# Substitutions in a minibinder against a DUF3791 protein

The target was a DUF3791 domain-containing protein from Bacteroidota. Its binding site comprised a helical surface and the adjoining N-terminal loop.

Target sequence: METRTLDKETINKVGFVTFIIEEFASAYKMNRRDSYRYLKKYGGIDYVFNNWRALHIDNPFWVVREMFDVCHNNGGYKK

Starting minibinder, 70 residues: DKFTEEEIRAMTSSELIDRIIYRLVVNGVPFKEVVEAYFRGEGPPAELSPRAQANWREMGFLIKVLAEQL

The two are predicted to dock like this:
């Protein structure tokens, strides 16, 4: 591949999901590795990834809370 | 969580994206900066530790393989 690059949508999507995982880790005082594993296991990452266009214009605090709710509904921690 | 080039080339786009996100979250390297540096042919910043430089190079390879699949 001579000049192939990632499309802007993929770059923005990956960047947003990464940012929200970091915000989640900070909000719930979890280390980043544990946050990633928890969020991946209980569908939080998939939720944000699949809905990133609607979520990236919202307040990150609300996105983090929605991500937690999704995980809880999938068998994760209680609020 | 080291992967060989052969293992990385065998990953699906979804698996590659998951690995990229994991490494960004754990290592804290700005994704856009790495992507831009990689496609400009630039290596990691020289001031980074050898470990951080290795992480940067590994990220670049993941990005390359992902770009080839998409």
């Amino acid at each position: 591949m001579e000049t192939r690059t990632l499309d802007k949508e993929t770059i923005n999507k990956v960047g947003f999901v990464t940012f929200i995982i970091e915000e989640f880790a900070s909000a719930y005082k979890m280390n980043r590795r544990d946050s990633y594993r928890y969020l991946k296991k209980y569908g939080g990452i998939d939720y944000v990834f699949n809905n990133w266009r609607a979520l990236h214009i919202d307040n990150p605090f609300w996105v983090v809370r929605e991500m937690f709710d999704v995980c809880h509904n999938n068998g994760g921690y209680k609020k | 969580d080291k992967f060989t080039e052969e293992e990385i080339r065998a990953m699906t786009s979804s698996e590659l994206i998951d690995r990229i996100i994991y490494r960004l979250v754990v290592n804290g390297v700005p994704f856009k900066e790495v992507v831009e540096a990689y496609f400009r042919g630039e290596g990691p910043p020289a001031e980074l530790s050898p470990r951080a430089q290795a992480n940067w190079r590994e990220m670049g390879f993941l990005i390359k393989v992902l770009a080839e699949q998409l």

All structures and binding effects described here were computed, and none is an experimental result.

Binder helix 2 initially lay against the target's helices, contacting residues including V17, T18, R33, Y36 and F49. Binder helices 3 and 4 covered the target's N-terminal region, including L6 and I11. Each design was derived from the running best and compared with it.

## The central helical surface and its borders

Design 1 introduced V25L/L70Q. Binder V25 had packed against target T18, I21 and R32, while L70 had only grazed target R4, L6, D7 and T10. The pair was predicted to be beneficial and was carried forward. L25 reached target E22 and Y36, and Q70 hydrogen-bonded to target D7 and T10. Either the larger nonpolar surface or the new polar partners could have contributed.

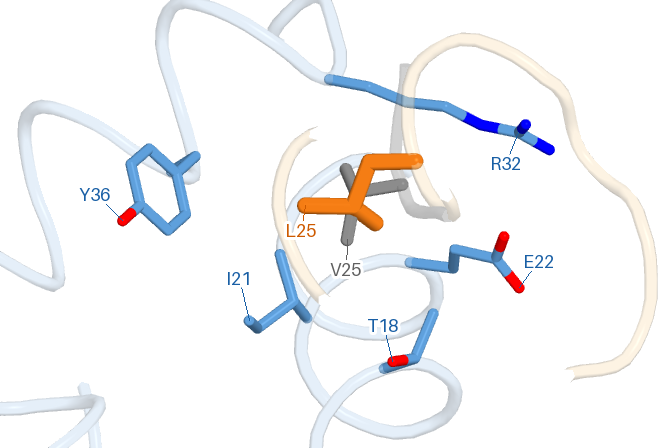
V25L with target T18, I21, E22, R32 and Y36; close-ups show the old side chain in gray, the new in orange and target residues in blue. Each close-up shows one of several predicted models, with close polar atoms joined by dashes; a bond that most other predictions lack is treated as absent in the text.

Design 2 combined G28S, in a loop brushing target R32, with F31H, replacing a ring that rested on target L6, I11 and V14. It ranked lower. S28 remained peripheral, while H31 lost the ring's packing and binder K32 and V35 lost contact with target I11. Histidine was probably too polar for this hydrophobic patch, although its effect was not isolated.

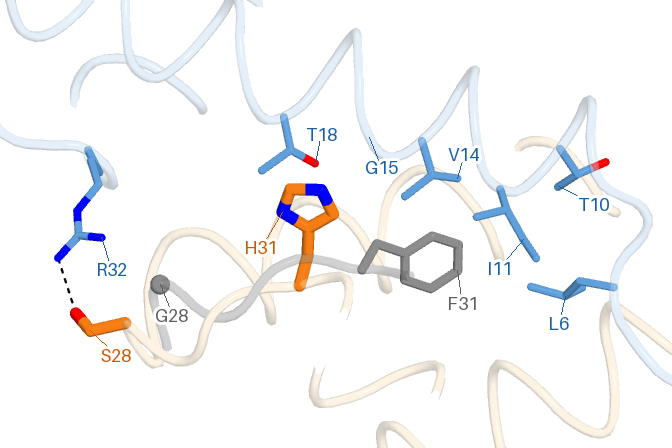
G28S/F31H with target L6, T10, I11, V14, G15, T18 and R32.

In design 3, F31N alone replaced the same ring. The substitution was predicted to be harmful. N31 made no persistent target contact, and binder K32 and V35 again left target I11. This suggested that a large nonpolar residue at position 31 both covered the patch and supported neighboring contacts.

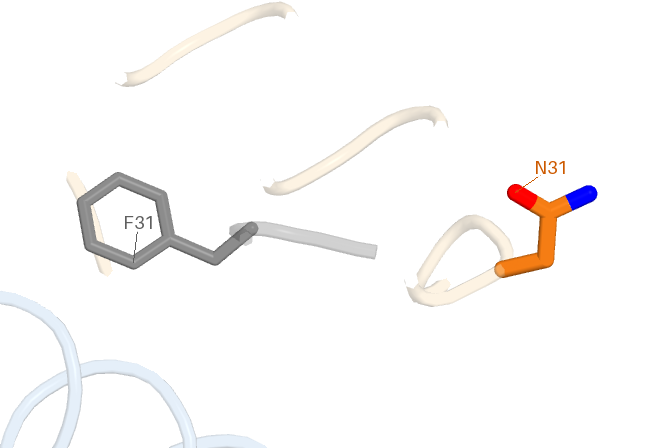
F31N, with the old binder superimposed on the new pose and no target residue near enough to draw.

Design 4 carried L24A, shortening a side chain that lay against target T18. It ranked higher and became the running best. A24 scarcely reached that threonine, but binder L25 and V26 gained packing against target R32 and R33, respectively. Reduced bulk may have let helix 2 settle more favorably, despite some contacts lost elsewhere.

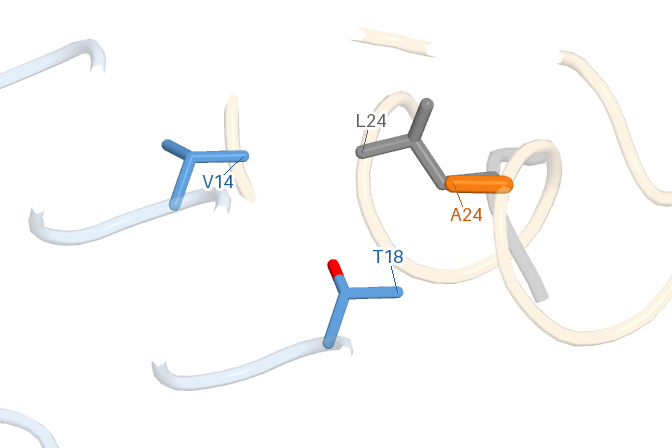
L24A with target V14 and T18.

## Helix 2 and the binder's C-terminal end

Design 5 introduced Y22M/Q70Y. Binder Y22 had hydrogen-bonded to target R33 and leaned on target Y36, while Q70 had bonded to the target's T10 and D7 backbone. The pair was predicted to be strongly deleterious. M22 kept the Y36 contact but lost the R33 bond; Y70 added packing and kept the T10 bond but lost the backbone bond. Either missing hydrogen bond might have mattered.

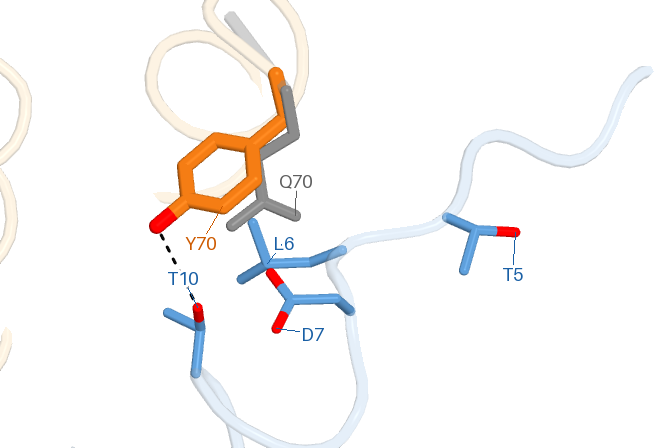
Q70Y with target T5, L6, D7 and T10.

Design 6, L25V/Q70L, restored two starting residues. Binder L25 had contacted target I21, E22, R32 and Y36, and Q70 had engaged target D7 and T10. The change was predicted to be neutral and was not retained. V25 packed against target T18, I21 and R32, while L70 lost the glutamine's hydrogen bonds. With binder A24 present, the advantage seen in design 1 had apparently faded.

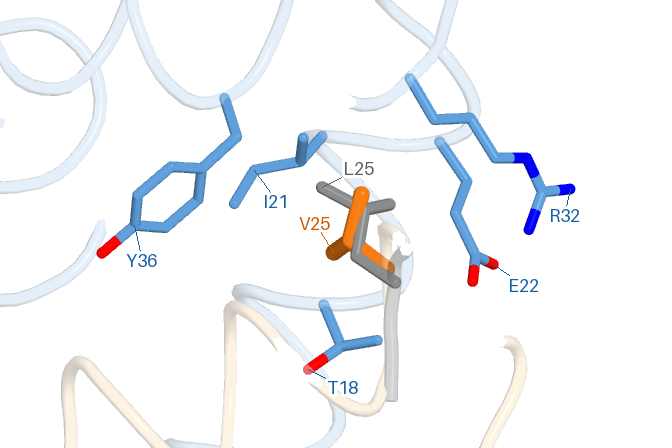
L25V with target T18, I21, E22, R32 and Y36.

In design 7, K64R/E68D altered helix 4, where K64 had no lasting target contact and E68 only skimmed target R4. The ranking was essentially unchanged, and the running best stood. Neither new residue engaged the target, and both preserved their predecessor's charge, which probably explained the tolerance.

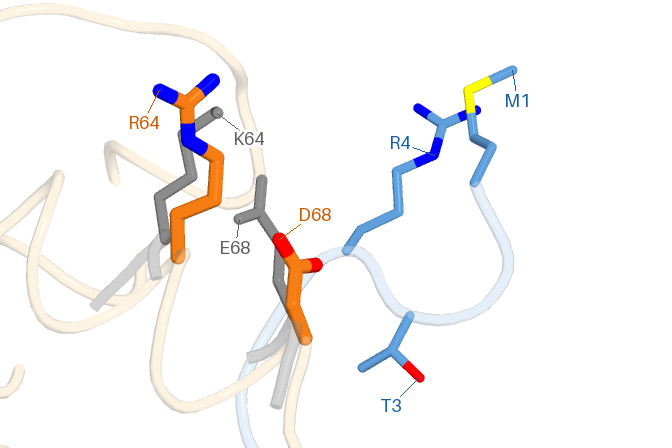
K64R/E68D with target M1, T3 and R4.

Design 8 carried I21R/I63N. Binder I21 had nestled against target V17, Y36 and F49, whereas I63 had lightly touched target L6. This design ranked far lower. The complex could not be modelled with confidence, leaving the new contacts unknown. Burying a charge in a hydrophobic patch was a plausible cause, but I63N could also have contributed.

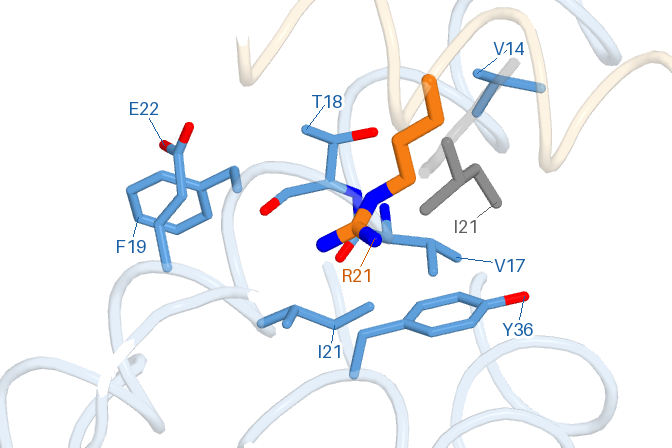
I21R superimposed on the earlier design's pose, with target V14, V17, T18, F19, I21, E22 and Y36.

Design 9, I63M/Q70V, changed the same isoleucine beside target L6 and the glutamine bonded to target D7 and T10. It was predicted to be very harmful. M63 packed against L6, while V70 made no sustained contact. The missing hydrogen bonds alone did not explain so large a drop, since design 6 had tolerated their loss.

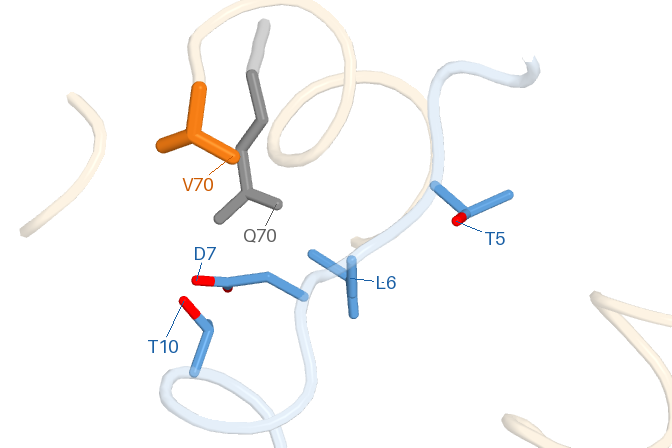
Q70V with target T5, L6, D7 and T10.

## The target's N-terminal region and the R33 edge

Design 10 paired V35A, at a residue resting on target I11, with E68L, at the margin of target R4. The pair was predicted to be harmless but offered no gain and was not kept. Neither new residue held a target contact. Binder K32 gained packing against target I11, and F39 against target L6, perhaps compensating.

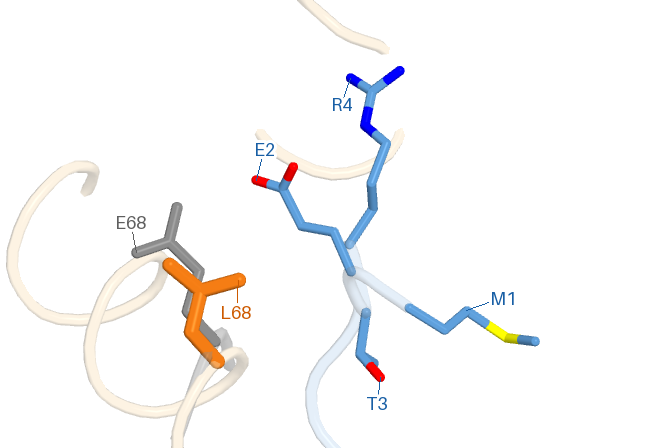
E68L with target M1, E2, T3 and R4.

In design 11, V26Y/V35M enlarged valines that had contacted target R33 and I11, respectively. The design ranked lower. Both contacts persisted and M35 also reached target L6, but binder Y22 lost its hydrogen bond to target R33. The bulky Y26 may have disturbed that arginine, although M35 could not be excluded as a cause.

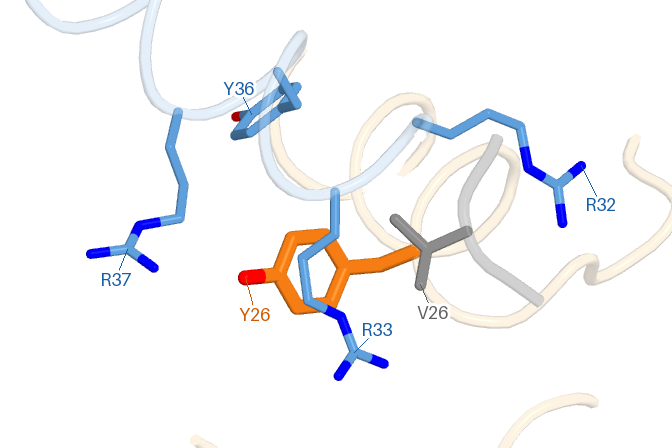
V26Y with target R32, R33, Y36 and R37.

Design 12 carried only E68Q, removing a charge in glancing contact with target R4. The predicted effect was neutral, and E68 was retained. Q68 was similarly peripheral, suggesting that charge attraction contributed little here.

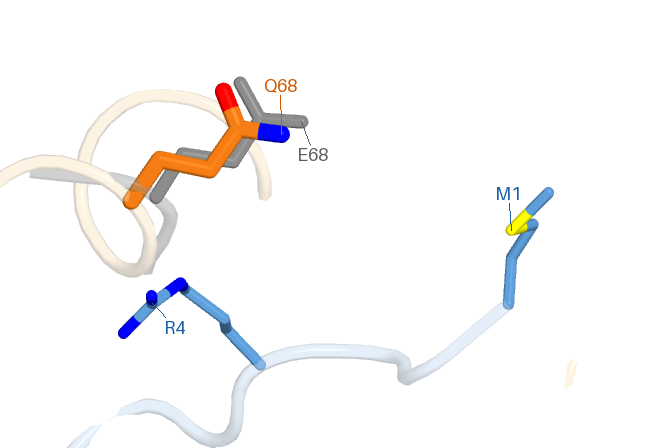
E68Q with target M1 and R4.

Design 13 introduced L25V/G60M. Binder L25 had lain against target I21, E22, R32 and Y36, while G60 had no regular partner on the target. It ranked about level with the running best and was set aside. Binder V25 and A24 both packed against target T18, possibly offsetting the valine's shorter reach, and M60 stayed out of contact.

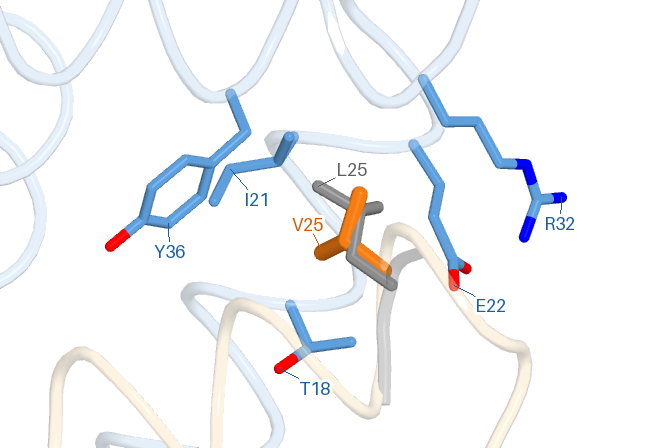
L25V beside target T18, I21, E22, R32 and Y36.

## Helix 2 and the end of helix 3

Design 14 carried V26R/Y38F. Binder V26 had packed against target R33; Y38 had rested on target T3 and R4 and hydrogen-bonded to the R4 backbone. A strongly deleterious effect was predicted. R26 placed a positive charge beside target R33, which lost its bond to binder Y22. F38, lacking the hydroxyl, lost the backbone bond and most of its contact. Both charge repulsion and a loosened hold on the target's loop were plausible causes.

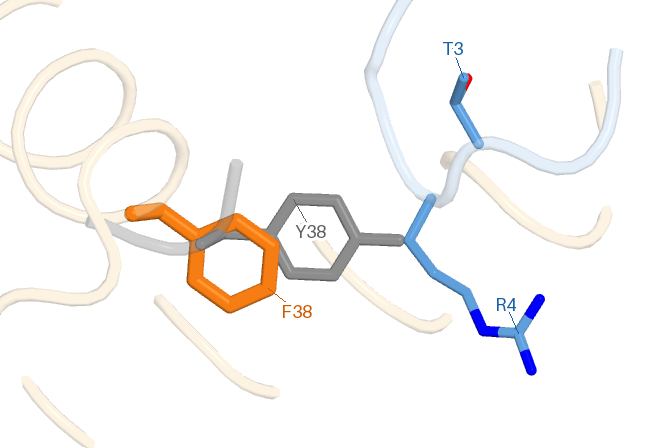
Y38F with target T3 and R4.

In design 15, D18Y/L25E replaced an aspartate salt-bridged to target K40 and the leucine contacting target I21, E22, R32 and Y36. It ranked far below the running best, and no reliable binding arrangement emerged. Tyrosine could not supply the salt bridge, and glutamate would have brought negative charge near target E22, so either substitution might have been responsible.

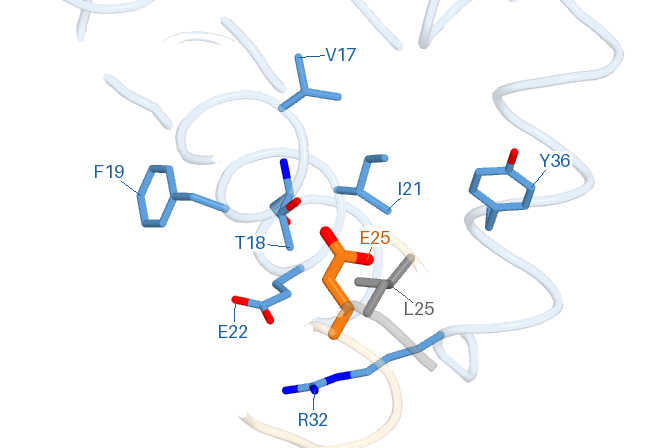
L25E superimposed on the earlier design's pose, with target V17, T18, F19, I21, E22, R32 and Y36.

Design 16 combined L25V, at that same leucine, with F39K, replacing a ring that had packed against target T5 and I11. The pair was predicted to be helpful and became the running best. K39 kept the T5 contact, binder V25 and A24 packed against target T18, and binder D18 gained a backbone hydrogen bond with target Y36. Because the other designs containing L25V had been neutral, F39K was the likelier contributor, but it was never tested alone and the contacts offered no clear mechanism.

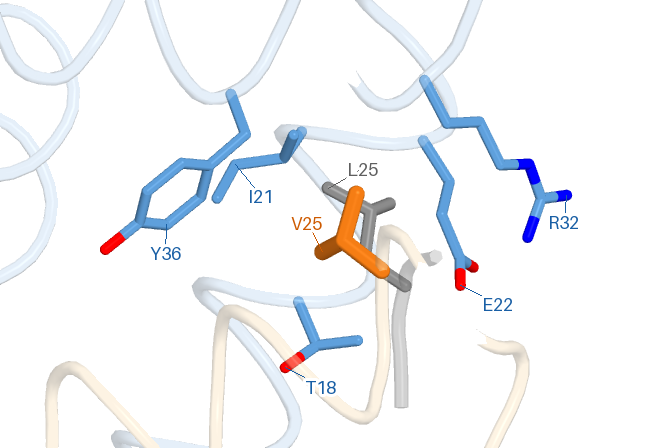
L25V among target T18, I21, E22, R32 and Y36.

## The whole interface

Design 16 was the best overall. It differed from the start by L24A/F39K/L70Q, ranked far higher than that sequence, and had a confidently predicted interface.

Final sequence: DKFTEEEIRAMTSSELIDRIIYRAVVNGVPFKEVVEAYKRGEGPPAELSPRAQANWREMGFLIKVLAEQQ

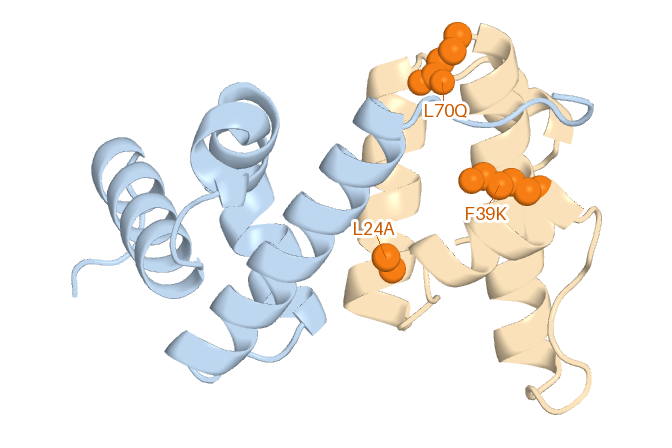
The final complex, with the target in pale blue, the binder in pale orange and side chains that differ from the start as orange spheres.

The predictions favored a hydrophobic center, with binder I21 against target V17 and Y36, binder I17 against target F49, and a large nonpolar residue, binder F31, over target L6, I11 and V14. Along helix 2, they favored compact side chains: alanine at 24, valine or leucine at 25, and valine at 26.

Around this center, the favored designs kept an acidic binder D18 for target K40 and tyrosines at binder positions 22 and 38 for hydrogen bonds to target R33 and the R4 backbone. Binder Q70 suited target D7 and T10, although leucine was tolerated in one pairing, and the best design had lysine at binder position 39. Binder positions 60, 64 and 68 accepted the substitutions tried.

The predictions disfavored polar replacements for binder F31. On the less certain evidence of paired substitutions, they also argued against charge at binder positions 21 and 25, bulk or positive charge at 26, tyrosine or valine at 70, and removal of the polar groups at 18, 22 and 38.